Mutating a helical minibinder against a TetR family regulator

The target was a TetR family transcriptional regulator from Desulfurobacteriaceae, possibly just one domain of the protein. Its binding site was a mostly hydrophobic surface formed by several helices and neighbouring loops, with lysines, an arginine and other polar residues mixed in.

Target sequence: MKTREREILKRARKLFSEKGFYNLTVSDIVNSLGIARGTFYLYFKNKNDVYKRVLEELVLEISSKLKLLPRENPVDQLRENLRSLLSLFEEDRELALLILNHPHKLNPEFDRLIEEFFKKVYSLVEHSLLTGMKLGLVRSCNVQVVSRAIVGAFLETGKGIVEGKVNIDEAVEELVNLAFKGILEG

Starting binder, 65 residues: MSKSKKQKAILFLYIQHFNYELLLILLKFFGPDPNSKEAQELIKEVEKDRKEAIKKIKKELKKKK

Nothing was measured in a lab, so every structure and outcome here is a computed prediction.

In the starting model, the binder's first helix made most of the contacts. Its I10, L11 and Y14 met the target loop around L137, its F18 and L22 lay against target L124, and its I25, L26, F29 and F30 gathered around target F117. The second helix added contacts near target L135. Each mutant was built on the running best, initially the starting design, and compared with it. All mutations were in the binder.

1. K28E and F29H changed the far end of the first helix. K28 sat near the like-charged target K120, while F29 lay against target L113, E116, F117 and K120. Predicted binding was weaker, and the pair was dropped. E28 did form a salt bridge with target K120, and H29 kept the same neighbours as the phenylalanine. A smaller, more polar ring may have suited this greasy patch poorly enough to outweigh the new charge pair, but neither mutation was tested alone.

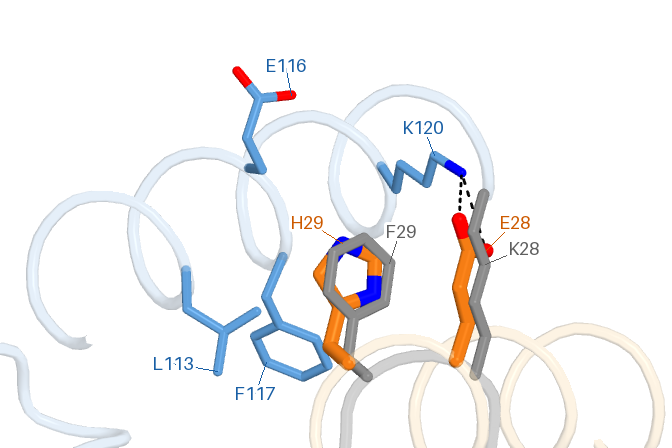
F29H and K28E beside target L113, E116, F117 and K120, with old side chains in gray, new ones in orange and target residues in blue. Here and below, any dashes link polar atoms that lie close in one sampled model; only those that persist from model to model count as bonds in the text.

2. F18Q and E21Q put two glutamines in the middle of the first helix. F18 had rested on target L124, V125 and S128, and E21 also touched that leucine. Predicted affinity fell sharply, so the starting design remained the running best. The mutant could not be placed reliably on the target, leaving no new contacts to interpret. Losing an aromatic ring from a hydrophobic surface seemed the likelier cause, though this pair alone could not establish that.

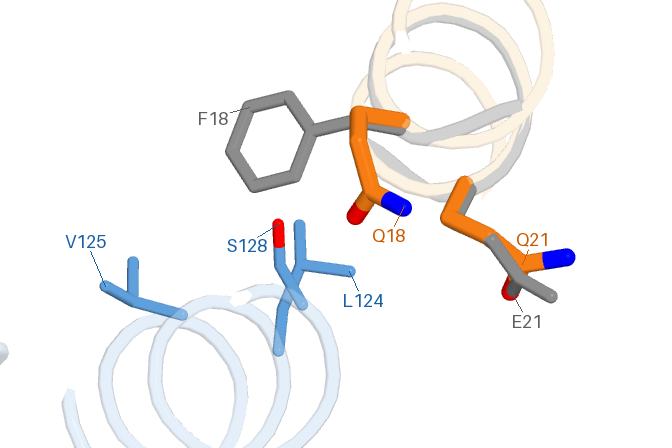
F18Q and E21Q with target L124, V125 and S128.

3. F18Q was next made by itself, replacing the ring that lay on target L124, V125 and S128 while leaving binder E21 intact. The predicted loss was large, and the mutation was discarded. Again there was no trustworthy bound arrangement. This single change was enough to do serious damage, probably because a polar amide is a poor partner for leucine and valine and is costly to remove from water.

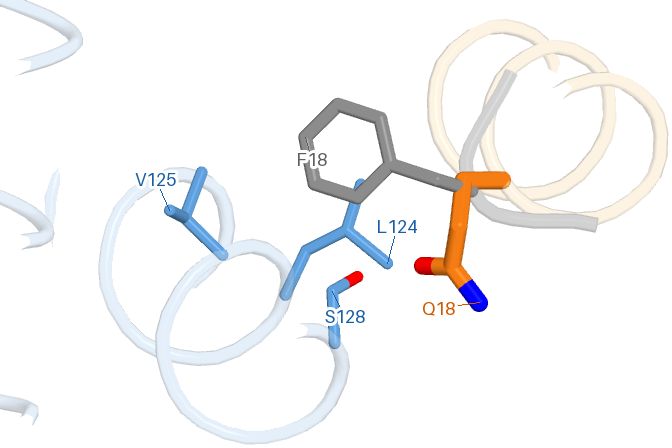
F18Q alone with target L124, V125 and S128.

4. N19T and L61Y altered one position in each helix. N19 only grazed target L66 and N81, whereas L61 leaned on target K134 and L135. Predicted binding was about the same, and neither was kept. T19 hydrogen bonded to target N81 and touched target L68, as did binder Q16 and D49. Y61 found no lasting contact, and binder K64 lost its hydrogen bond to the backbone of target L135. Gains in one region may have offset losses in the other, or both may have mattered little.

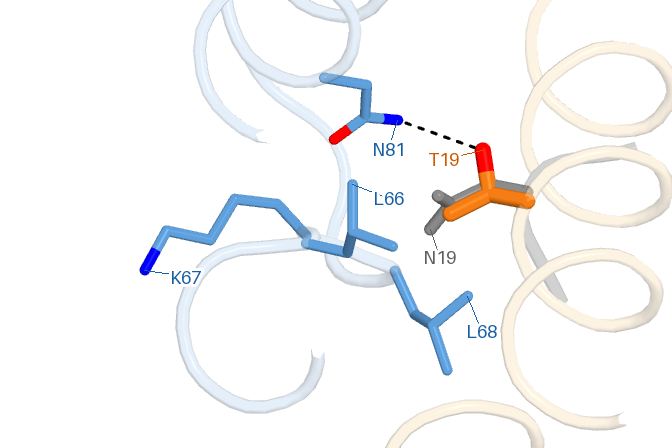
N19T among target L66, K67, L68 and N81.

5. F30M and P32R changed the end of the first helix and the loop after it. F30 had nestled among target V59, L113, I114 and F117, with P32 against target L60. Predicted binding was far weaker, and the running best stood. No dependable pose emerged. Methionine may have filled the hydrophobic space less well than a rigid ring, and replacing proline may have loosened the turn, but the two effects could not be separated.

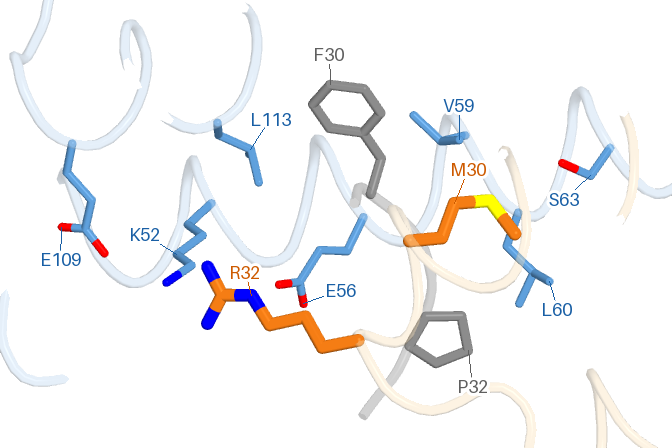
F30M and P32R with target K52, E56, V59, L60, S63, E109 and L113.

6. L11V shortened a first-helix side chain that reached target P74, L137 and F180, while G31A added a methyl group to a loop glycine that brushed target E56 and V59. Together they gave a large predicted loss and were dropped. The binder's placement was too uncertain to read contacts from. Valine has less reach than leucine and favors helices less, and glycine allows turn geometries that alanine resists, so either mutation could have been responsible.

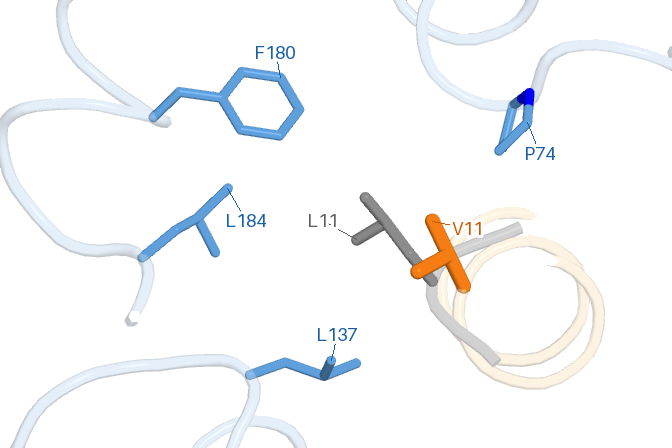
L11V with target P74, L137, F180 and L184.

7. Y14W enlarged an aromatic residue on the first helix. The tyrosine hydrogen bonded to target S128, including its backbone, and lay against that serine and target T131, G132, L135, L137 and V138. Predicted affinity rose, making this mutant the running best. W14 preserved the hydrogen bonding, gave up target T131 and reached target L184, which binder L11 now touched too. The broader ring probably filled this largely nonpolar pocket better while still offering a hydrogen bond donor. The gain came even though binder F18 lost contact with target S128, and binder L22 with target L85.

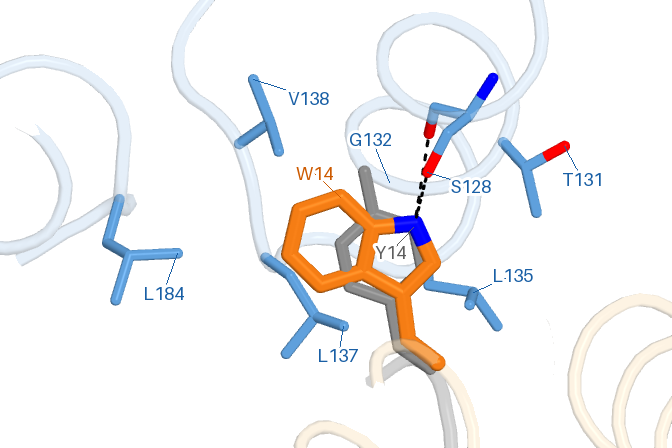
Y14W among target S128, T131, G132, L135, L137, V138 and L184.

8. Q7V, made with W14 in place, changed an early first-helix residue that only skimmed target L137. Predicted binding weakened, so glutamine stayed. Valine made no more of that contact than glutamine had. Elsewhere, binder F12 traded target P74 for P70, binder L11 lost target L184, and binder N19 gained a hydrogen bond to the backbone of target L66. These mixed shifts did not clearly explain the result, although valine's lower helix propensity may have contributed.

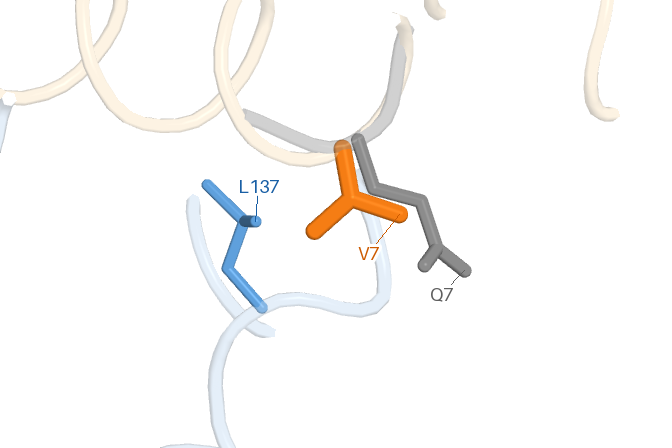
Q7V beside target L137.

9. L23I and K59E came next. In the running best, L23 on the first helix made only glancing contact with target L66, and K59 on the second had no consistent target partner. The result was a predicted gain, and both mutations joined W14 in the running best. I23 settled against target S63, L66 and K67, while E59 stayed off the interface. Binder K8, I15 and L22 picked up target P74, Q77 and L85, respectively. A better fit of the branched isoleucine is a plausible reason, but E59 could also have helped by reducing repulsion within the binder's lysine-rich end.

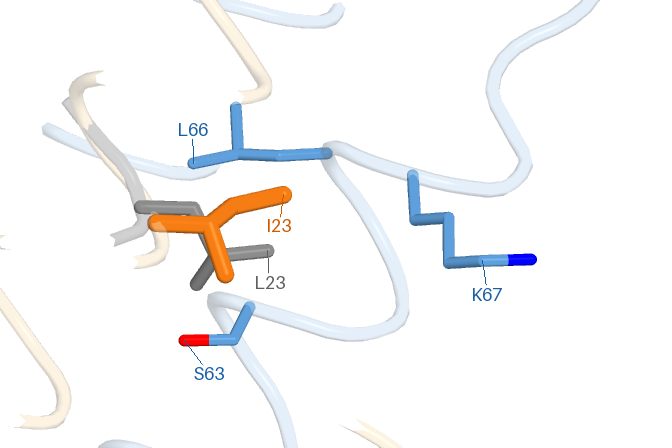
L23I with target S63, L66 and K67.

10. P32F replaced the loop proline that rested on target E56 and L60, and A53S changed a second-helix residue with no stable target contact. Predicted affinity hardly moved, and the pair was not retained. F32 lay against target K52, L55 and L113, and its backbone hydrogen bonded to target E56. S53 remained uninvolved. The new interactions may have been balanced by a floppier loop or a less stable helix.

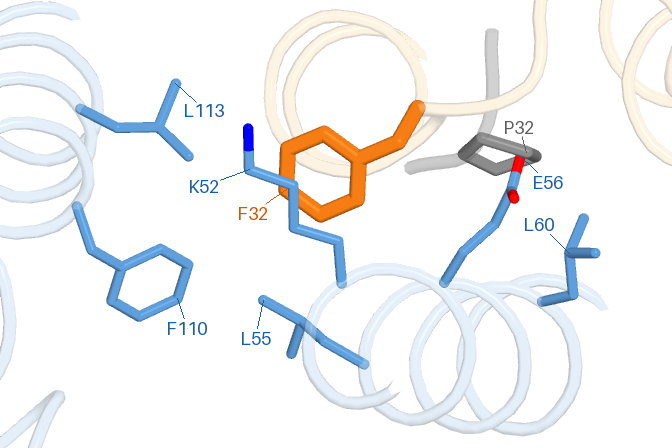
P32F with target K52, L55, E56, L60, F110 and L113.

11. E38D and E45L altered two second-helix glutamates. E38 scarcely reached target L60, while E45 lay along target K67 and formed a salt bridge with it. Predicted binding was essentially unchanged, so the running best stayed. D38 had no persistent contact, L45 still touched target K67 without the charge pairing, and binder Y20 now met that lysine too. The salt bridge appeared dispensable, perhaps because it was exposed to water or because nonpolar contact replaced it.

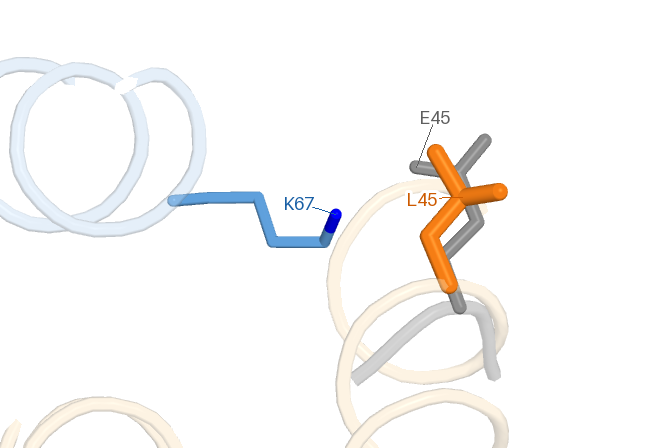
E45L beside target K67.

12. K8E reversed the charge of a first-helix residue lying against target P74. There was no appreciable predicted gain or loss, and lysine was retained. E8 touched the same proline, while binder L42 gained target K67 and binder F12 lost target R71. The proline contact probably relied on the flexible carbon chain that both side chains offer, with little regard for the charge at the tip.

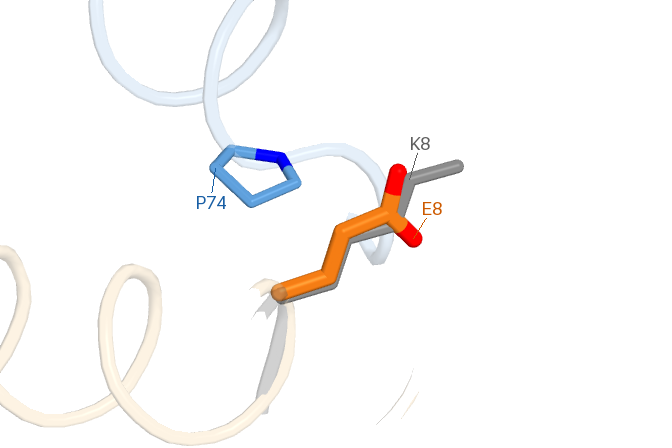
K8E beside target P74.

13. E45D shortened the second-helix glutamate that formed a salt bridge with target K67. Predicted affinity stayed about level, and the mutation was not carried forward. D45 still touched the lysine but no longer made the bridge. Together with mutant 11, this suggested that the charge pair contributed little, possibly because binder D49 also paired with target K67 in the running best.

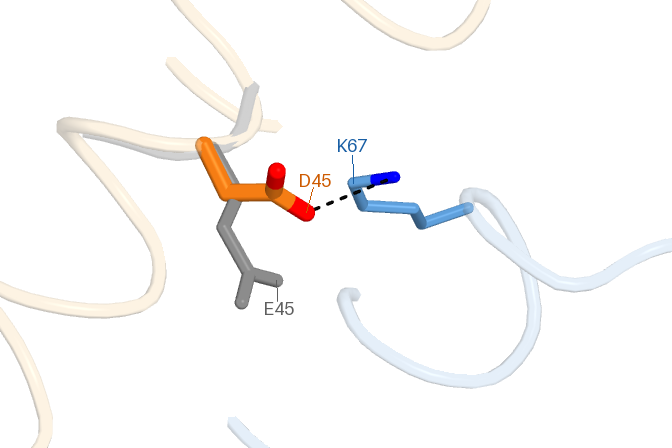
E45D beside target K67.

14. K8Y put a ring at the first-helix position touching target P74, and E60M replaced a second-helix glutamate that just brushed target L135. Predicted affinity dropped steeply, and both were rejected. Y8 contacted target N73 and P74, while M60 had no regular partner. Binder I15 lost target Q77, and binder I23 and V46 lost target K67, although other contacts appeared, including binder F30 with target L113. Since glutamate had been tolerated at position 8, losing the positive charge there was an unlikely cause. The bulky ring may have shifted the binder, but E60M could not be excluded.

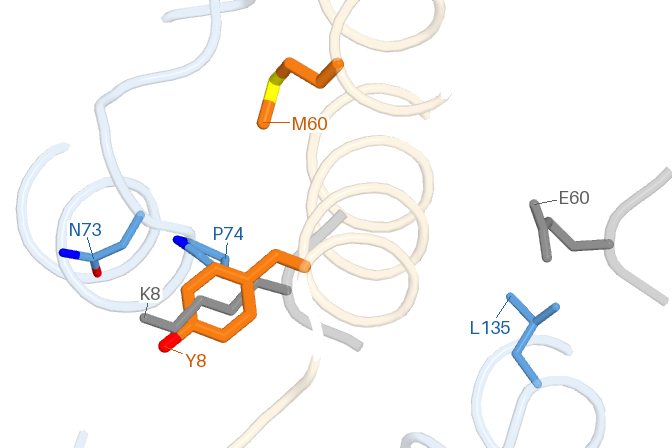
K8Y and E60M with target N73, P74 and L135.

15. N19Q lengthened a mid-helix amide that, in the running best, hydrogen bonded to target N81. This brought a predicted loss, and asparagine stayed. Q19 kept the hydrogen bond and also pressed against target N81, but binder F12, I15 and I23 lost target R71, Q77 and S63, respectively. The extra length may have nudged the first helix out of position. That would fit the tolerance of compact threonine in mutant 4, though that mutant had another background and a second mutation.

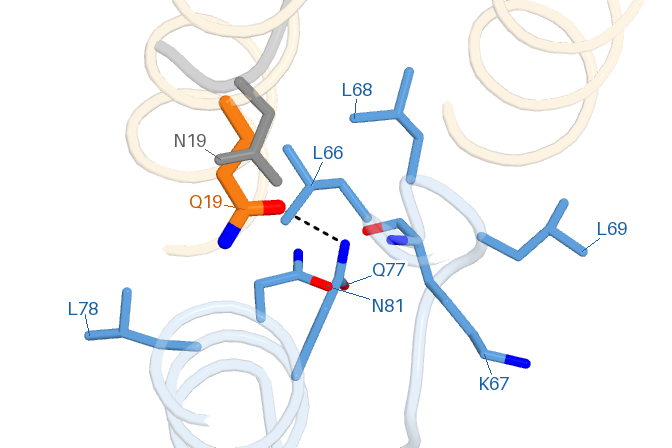
N19Q among target L66, K67, L68, L69, Q77, L78 and N81.

16. Y20F removed the hydroxyl from a first-helix tyrosine that hydrogen bonded to target R71, and P32A replaced the loop proline lying on target E56 and L60. Binding was predicted to be weaker, so neither was adopted. F20 and A32 both lacked sustained target contacts, and binder L11, F12 and I15 lost target P74, R71 and Q77, respectively. The missing hydrogen bond may have mattered, as may the lost loop contact, which alanine did not replace as phenylalanine had in mutant 10.

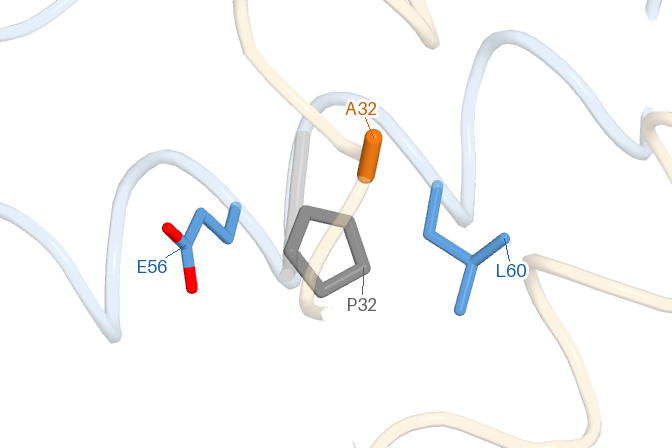
P32A with target E56 and L60.

The best design overall was mutant 9, carrying Y14W, L23I and K59E. Its predicted binding was far stronger than that of the starting design, and its interface was modelled with confidence.

Final sequence: MSKSKKQKAILFLWIQHFNYELILILLKFFGPDPNSKEAQELIKEVEKDRKEAIKKIKEELKKKK

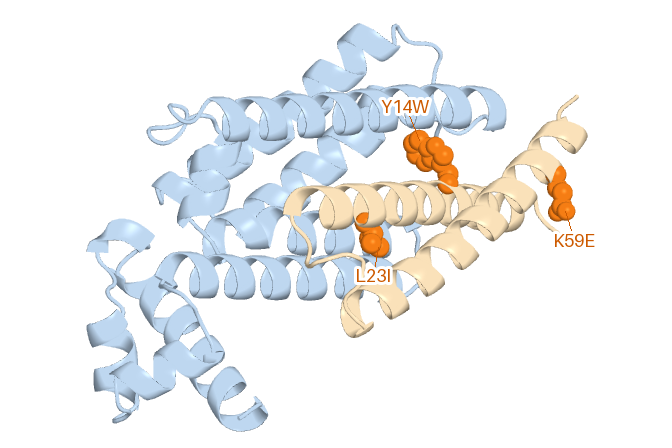
The whole final complex, with the target in pale blue, the binder in pale orange and the side chains changed from the start as orange spheres.

For this target, the predictions favored a long helix with a continuous hydrophobic face. The clearest preferences were tryptophan at binder position 14, hydrogen bonding to target S128 while reaching target L184, and phenylalanine over glutamine at 18, against target L124 and V125. Evidence from paired mutations was less direct, but supported leucine at 11, isoleucine at 23 beside target L66, and phenylalanines at 29 and 30 around target F117.

Among the binder's polar positions, the predictions favored a short hydrogen bonding side chain at 19 for target N81, glutamine over valine at 7, and possibly tyrosine at 20 for target R71. They were largely indifferent to charge reversal at 8 and to the salt bridge from 45. They argued against making the aromatic contacts at 18 or, less certainly, 29 more polar, and against lengthening residue 19. They also suggested caution with a bulky ring at 8, with replacing the loop glycine at 31, and with alanine or arginine at 32.